Shaping a minibinder against an archaeal DUF4276 protein

The starting design is a 67-residue minibinder that lays two helices against its target, a DUF4276 domain-containing protein from Euryarchaeota. All structures and binding effects here are computational predictions, and none was measured in a laboratory.

Target: MTQFETSTVCIHLITEGPTDRKLLSALIPEMLEDRLLQFVEISSTQRVRTGKQAILNNHSIFSKFLHHGCSADADIIVVCVDNDRRPVKEGVGEDIITQISVFYEKFLEKNTFYQNPPCLVCAVPVSTIDYWMKAISERKSDCNEILPAMNIPRERIKEETYGKKCVFRGTFIDEGAIERKVKEIRKDGSLEKLRCLPSFQDFERYLKACFEERLSPGLC

Starting binder: MMTPKEKYEVAEKQYEAAKAAIEEDDENSGDDDELSEEFDEELLENLERKMKKYREEEEEERRRRRR

A model of the two together, with the target as the first chain:
């Protein structure tokens, strides 16, 4: 039983902004921590102020983000886009995931010189990753993310998550508050509070599937 | 298994594709004020570094063949 292989898995993040990047950089290793002797290296993406539109609607910008991840020889690309579309019933984020995945498939068809391209995974939080962060802080988990997405403004979600004094002009979050949330992500039991959220369940399922695919020893 | 020369040629194609994507973005969007020149420069610099690495590996391989 000495056939363990130690490898580093490079995960490249494409996010709407730097806060999302910091939060996912803390979250992803915790989601994968039960893997044996595997190192997860997170590579960064560039900050994009209108990131959701750049990812979903501006193909030239999104292509640049994909070139960055692919040329860095990443094993996995994680694309994080908030669900701007209001969830109506079920299938939260599936049309966004399909749109990004189809784009990536066509991107690879045009760029065949990426010989071992990354597996692409989407994180599509309802309504924003800040709601995932809010759920971590709550004593009683509420698995219904649809009603909050319909009824709570994003600015209020940020205020409830990071503290009203730590949110400026509805968009800027104090760096100290983000660092406190990063520490909270790493506490025992925090991740379990996310696992009842359908949007997180989808992300975790696909991420783990890609991770297992890239860790198959001797296949390449 | 690819030779250093083949790796260089692949990296060169990646560079040209990235450069084309940068040029296309410049033509289509003058109002993307969140994407900095630093991102575009970093992307191309990473690819130039790969190309330089493989050029050096090719030269080293050639010197070993000469005895």
């Amino acid at each position: 039983m000495t056939q363990f292989e130690t490898s580093t898995v490079c995960i490249h993040l494409i996010t709407e902004g730097p806060t999302d990047r910091k939060l996912l950089s803390a979250l992803i290793p915790e989601m994968l921590e039960d893997r044996l002797l595997q190192f997860v290296e997170i590579s960064s993406t560039q900050r994009v102020r209108t990131g959701k539109q750049a990812i979903l609607n501006n193909h030239s910008i999104f292509s640049k983000f994909l070139h960055h991840g692919c040329s860095a020889d990443a094993d996995i690309i994680v694309v994080c886009v908030d669900n701007d579309r209001r969830p109506v019933k079920e299938g939260v984020g599936e049309d966004i995931i399909t749109q990004i995945s189809v784009f990536y498939e066509k991107f690879l068809e045009k760029n065949t010189f990426y010989q071992n391209p990354p597996c692409l995974v989407c994180a599509v939080p309802v309504s924003t990753i800040d709601y995932w962060m809010k759920a971590i802080s709550e004593r009683k988990s509420d698995c219904n993310e649809i009603l909050p997405a319909m009824n709570i403004p994003r600015e209020r979600i940020k205020e409830e998550t990071y503290g009203k004094k730590c949110v400026f002009r509805g968009t800027f979050i104090d760096e100290g508050a983000i660092e406190r949330k990063v520490k909270e992500i790493r506490k025992d039991g925090s991740l379990e509070k996310l696992r009842c959220l359908p949007s997180f369940q989808d992300f975790e399922r696909y991420l783990k599937a890609c991770f297992e695919e890239r860790l198959s020893p001797g296949l390449c | 298994m690819m030779t250093p020369k083949e790796k260089y040629e692949v990296a060169e194609k990646q560079y040209e594709a990235a450069k084309a994507a940068i040029e296309e973005d410049d033509e289509n969007s003058g109002d993307d004020d969140e994407l900095s020149e630093e991102f575009d420069e970093e992307l191309l610099e990473n690819l130039e570094r790969k190309m330089k690495k493989y050029r050096e590996e090719e030269e080293e391989e050639r010197r070993r063949r000469r005895r």

On the binder's first helix, V10, K13, Q14 and A17 gather around target F113, while D25 hydrogen-bonds to target S60 and forms a salt bridge with target K64. On the second, F39 and L43 lie against the target helix carrying F65, H67 and H68, and K50 pairs with target D73. This design is the first running best.

Is it correct to say that Q14M+F39M+L47I outperforms the running best? Prediction: correct, by a wide margin. M14 keeps the glutamine's contacts with target F113 and Y114 and adds S71, and its greasy side chain plausibly suits those rings. M39 stays on target F65, gives up packing on K64 and H68, and gains a backbone hydrogen bond to H68. I47 still rests on target S71. All three swaps carry forward, with the credit unassigned.

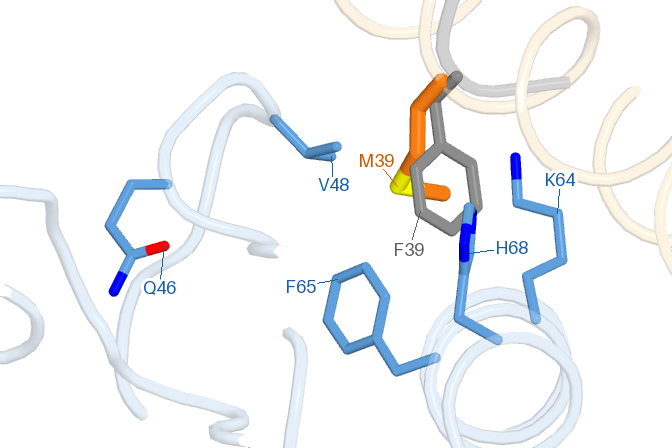
F39M near target K64, F65 and H68, with the old side chain gray, the new one orange and the target's residues blue. In every panel, a dashed line is a polar contact in that particular model; the discussion ignores those that don't recur across predictions.

Judge E38Q+E42D+I47M: does binding drop? Prediction: yes, steeply, with no reliable placement on the target. In the running best, E42 forms a salt bridge with target R47, E38 grazes that arginine, and I47 touches target S71. Neutralizing one acid and shortening the other may loosen the hold on the arginine.

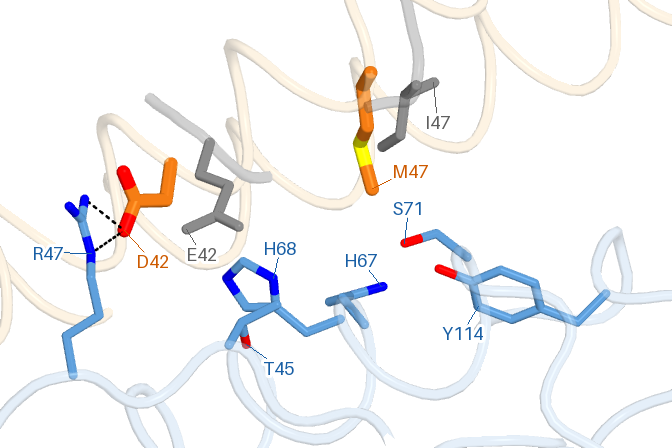
E42D and I47M near target R47, H68 and S71.

Would M14Q+E24M+S29Y outcompete the running best? Prediction: no, it would lose badly, and its position is uncertain. A polar side chain returns beside target F113 and Y114, and the glutamate against target S60 goes. S29 had no lasting contact. The result fits a useful role for M14 without isolating it.

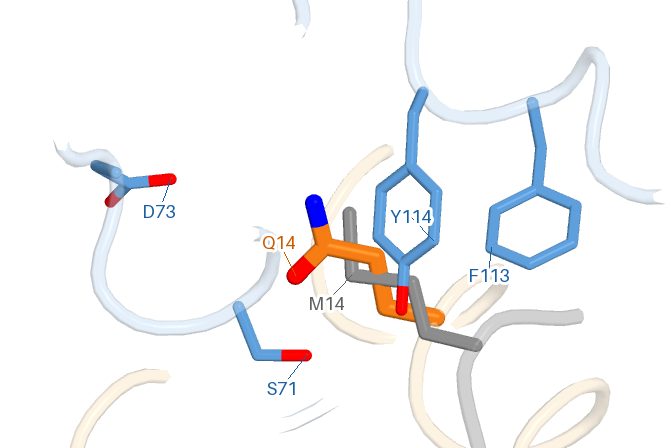
M14Q beside target S71, F113 and Y114.

Suppose someone swaps in A21D+L35Q+M39F. Is that an upgrade? Prediction: more of a wash. Where alanine made only glancing contact, D21 meets target S63 and hydrogen-bonds to H67. Q35 brushes target R47, and F39 trades the backbone bond for renewed packing on target K64 and H68. Gains and losses may cancel, and nothing is kept.

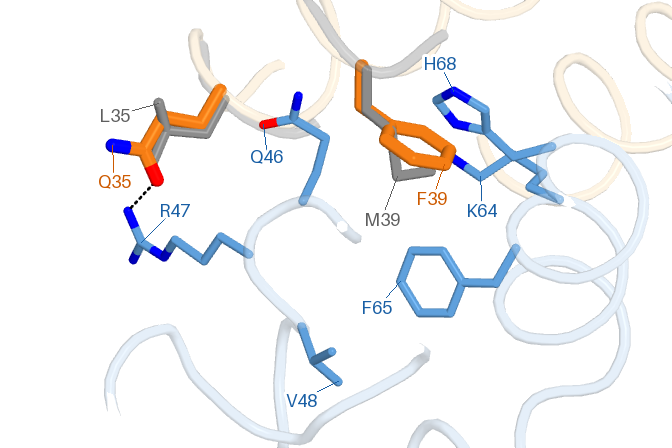
M39F and L35Q near target R47, K64, F65 and H68.

After Y8L+D31P+S36T, does binding go down? Prediction: no, it stays level. Binder positions 8 and 31 lack steady target contact before and after, and T36 skims target K64 as serine did. These positions appear peripheral, and the running best stands.

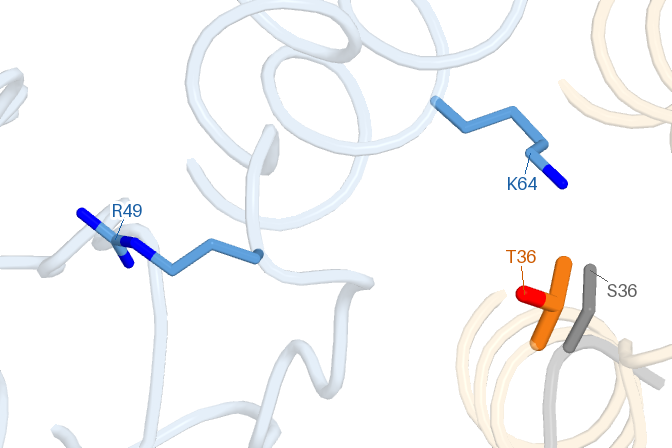
S36T near target R49 and K64.

Is it fair to say that L35A+N46R+E61D beats the running best? Prediction: yes, it does. N46 had no steady partner, but the longer R46 hydrogen-bonds to target H68 and S71 and lies against S71 and A72. Binder D25 also picks up target I61. The other two swaps stay off the interface, so arginine is the likeliest contributor. All three are kept.

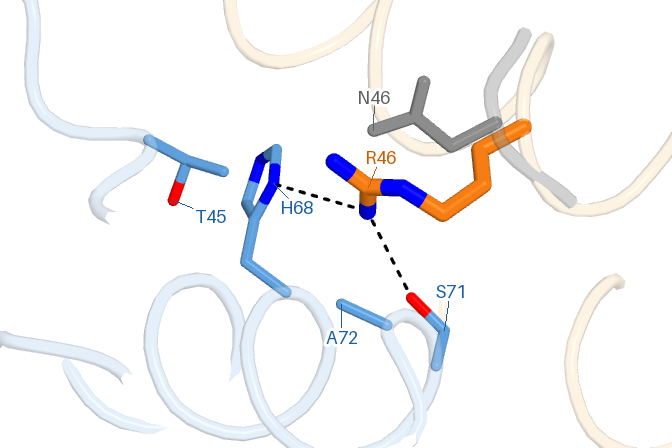
N46R beside target H68, S71 and A72.

Judge M2L+D25N+L43E: does binding fall? Prediction: yes, sharply, and no convincing complex emerges. M2 only grazed target Q115, but the other swaps hit central contacts. Asparagine lacks the charge D25 offered target K64, and glutamate puts a charge where L43 sat against target H67 and H68. Either could be costly.

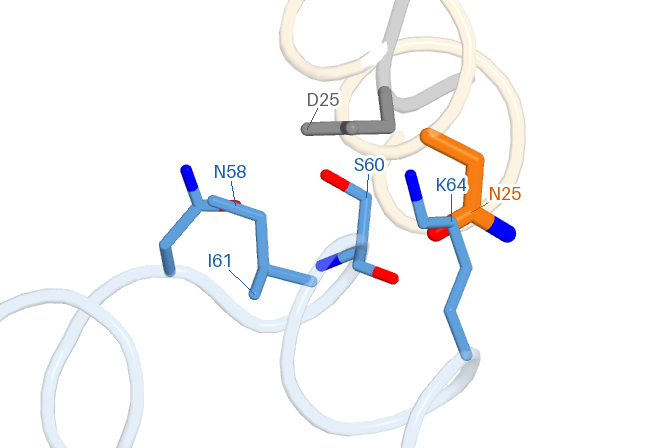
D25N, laid onto the earlier design's pose, near target S60, I61 and K64.

Would A17Q+L43R+I47L win the target from the running best? Prediction: no, it would trail far behind, without a settled binding mode. Larger polar residues replace A17 against target F113 and L43 against target H67 and H68, while the contact with target S71 reverts to leucine. Position 43 may prefer a nonpolar side chain to either charge.

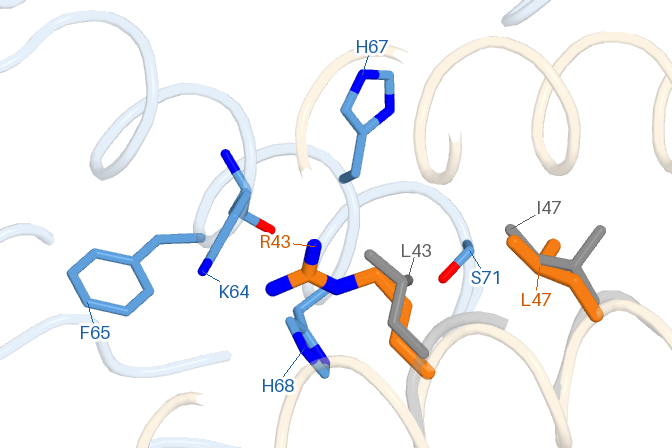
L43R and I47L, laid onto the earlier design's pose, near target H67, H68 and S71.

Suppose M14L+A21S+E24L goes in. Is that an upgrade? Prediction: no, a large downgrade, with the docking left in doubt. Leucine is nonpolar but may lack the reach of M14 across target S71, F113 and Y114. The variant also replaces E24 against target S60 and makes position 21 more polar, so the cause stays open.

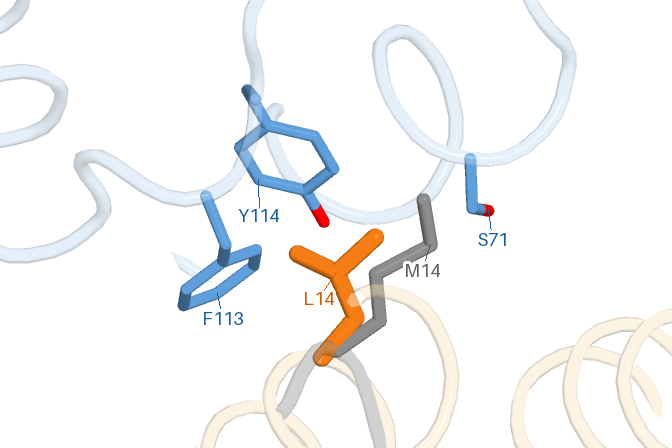
M14L, laid onto the earlier design's pose, beside target S71, F113 and Y114.

Does binding go down after A17E+I22W+D25E? Prediction: yes, a long way, and no arrangement is trustworthy. Every swap enlarges a contacting residue: A17 on target F113, I22 on target K64, and D25 on target S60, I61 and K64. Crowding is a plausible explanation, even though position 25 keeps its charge.

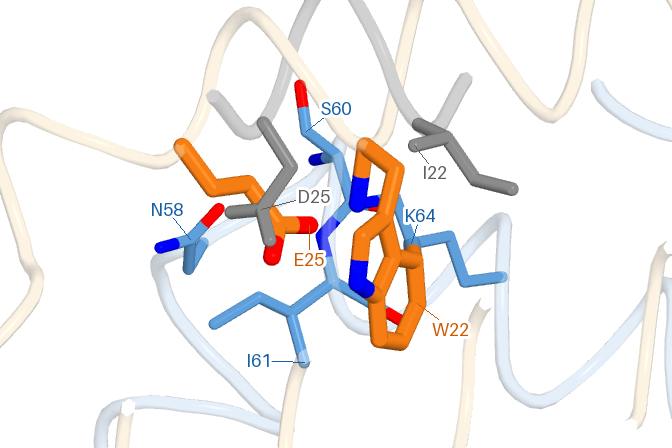
D25E and I22W near target S60, I61 and K64.

Is it correct that A17S+E24K+D40G outperforms the running best? Prediction: incorrect, it underperforms heavily. S17 keeps target F113 and adds hydrogen bonds to H67 and N111, and K24 still touches target S60. But G40 forfeits the salt bridge to target K64, and glycine tends to destabilize helices. Binder R46 also loses its hydrogen bond to target S71, and I47 its contact there. The new bonds apparently cannot compensate.

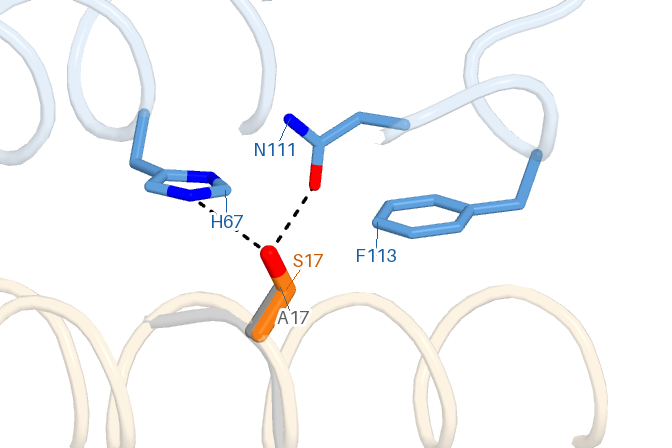
A17S beside target H67, N111 and F113.

Judge V10F+A21W+R46Y: does binding drop? Prediction: yes, severely, and the binder finds no dependable seat. Aromatic rings replace V10 against target F113, the small A21 facing the target helix, and R46 with its bonds to target H68 and S71. Excess bulk or the lost bonds could be responsible.

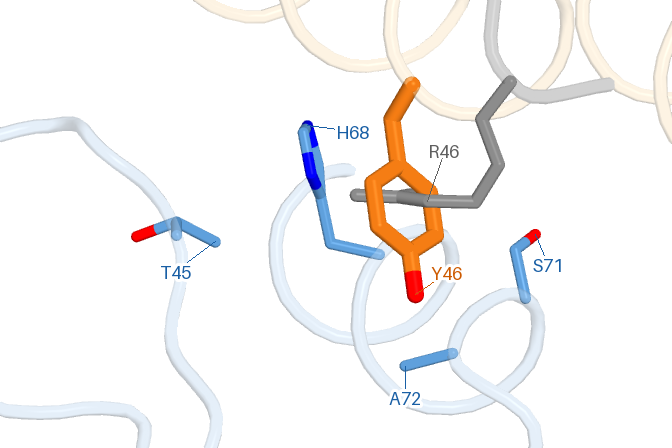
R46Y near target H68, S71 and A72.

Would A21V+S29N+D33S outcompete the running best? Prediction: yes, plausibly it would. V21 rests on target S60, S63 and K64, which alanine only skimmed, suggesting a small gap filled. N29 gains a hydrogen bond to target N58, position 33 stays clear, and binder D25 lets go of target I61. The three swaps carry forward together.

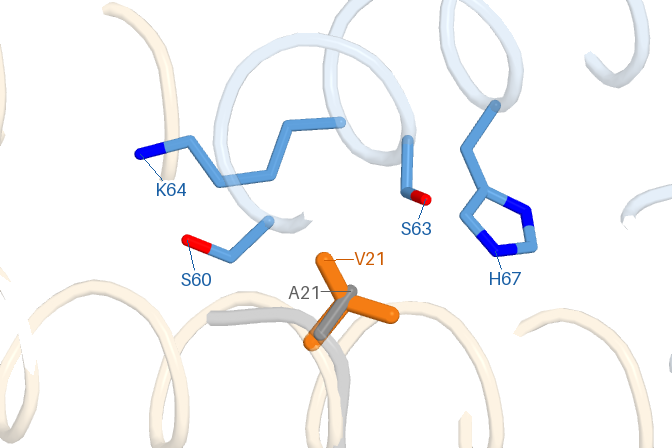
A21V beside target S60, S63, K64 and H67.

Suppose someone tries K13S+L43I+K50M. Is it an upgrade? Prediction: no, a major downgrade, with no credible fit. Serine is much shorter than K13, which lay on target F113, and methionine cannot form the salt bridge K50 made with target D73. Isoleucine also changes the shape offered to target H67 and H68, so nonpolar character alone may not suffice there.

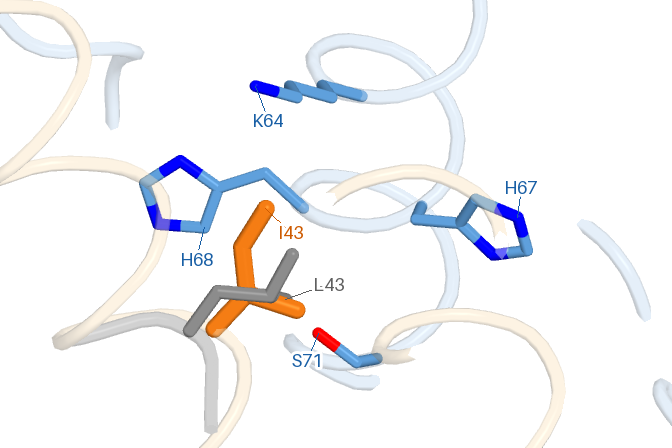
L43I near target H67, H68 and S71.

After K13R+M39I+I47L, does binding go down? Prediction: yes, a great deal. R13 still touches target F113, and L47 still touches target S71. I39 retains the methionine's contacts and adds target T45, while binder S36 gains a hydrogen bond to target K64. These contacts do not explain the loss.

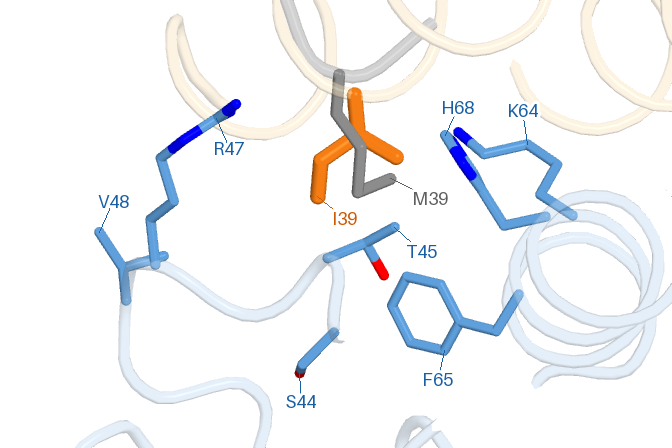
M39I near target T45, F65 and H68.

Is it true that V10F+M14H+A17F betters the running best? Prediction: no, it falls far short. F10 stays on target F113, H14 hydrogen-bonds to target S71 but loses Y114, and F17 spreads onto target H67, N111 and Y114. Meanwhile binder K13 leaves target F113, and V21 leaves target S60 and S63. The added rings may prop the first helix away.

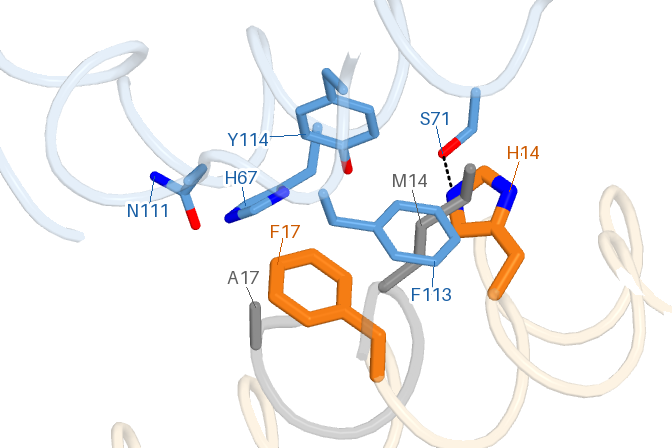
M14H and A17F among target H67, S71, N111, F113 and Y114.

Judge N29E+M39F+R46L: does binding weaken? Prediction: yes, it drops. E29 loses the hydrogen bond to target N58. L46 still lies on target S71 and A72, but its side chain cannot make arginine's hydrogen bonds. F39 gains target K64 and loses the backbone bond to H68, and binder D25 no longer bonds to target S60. The thinner polar network is a likely cause.

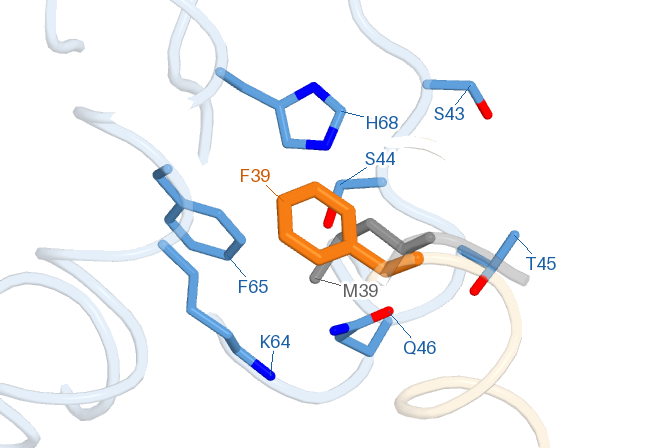
M39F near target K64, F65 and H68.

Would K13G+V21I+A35V outcompete the running best? Prediction: no, it would lose by a lot. G13 all but abandons target F113, I21 keeps target S60 and S63 but loses K64, and binder R46 drops its bond to target S71. New packing by V35 on target I61, K64 and F65 seems too little in return.

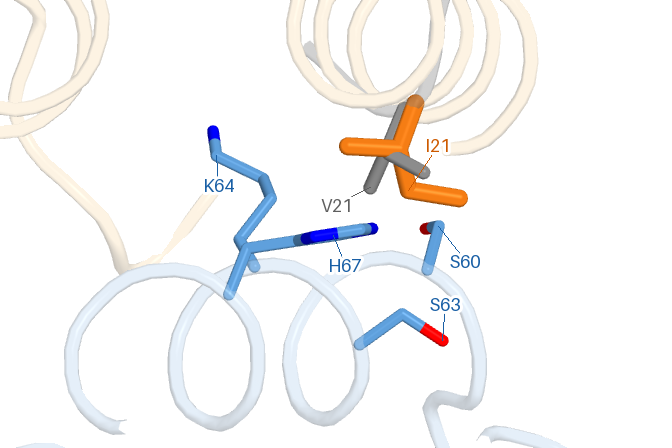
V21I beside target S60, S63, K64 and H67.

The best design overall comes from the A21V+S29N+D33S trial and also carries Q14M+F39M+L47I and L35A+N46R+E61D. It is predicted to bind far better than the start, with a confidently modelled interface.

Final binder: MMTPKEKYEVAEKMYEAAKAVIEEDDENNGDDSEASEEMDEELLERIERKMKKYREEEEEDRRRRRR

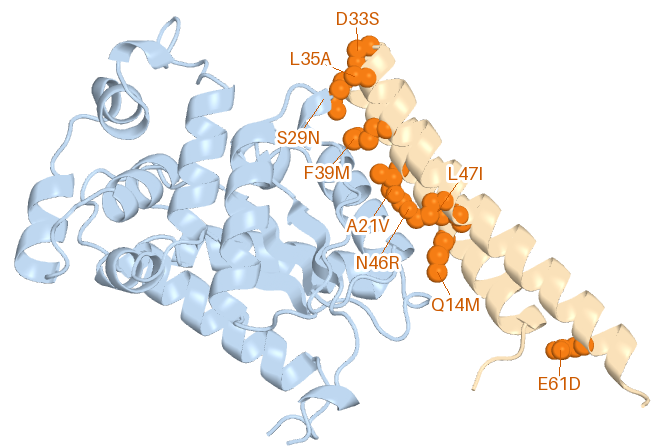
The final complex, with the target pale blue, the binder pale orange and side chains that differ from the start as orange spheres.

The predictions favor a close, nonaromatic fit around target F113: binder V10, the long K13, flexible M14 and small A17. Along the target helix they favor modest nonpolar side chains, with binder V21 and I22 at target K64, M39 at F65 and H68, L43 at H67 and H68, and I47 at S71.

They also favor well-matched polar partners: binder D25 and D40 for target K64, E38 and E42 for target R47, K50 for target D73, N29 for target N58, and R46 for target H68 and S71.

Since swaps always come in groups, the cautions are inferences. The predictions argue against enlarging binder position 17, replacing M14, D25 or L43, shortening K13, and removing salt bridges. Even conservative swaps appear in heavy predicted losses, and a new contact is no guarantee of a gain.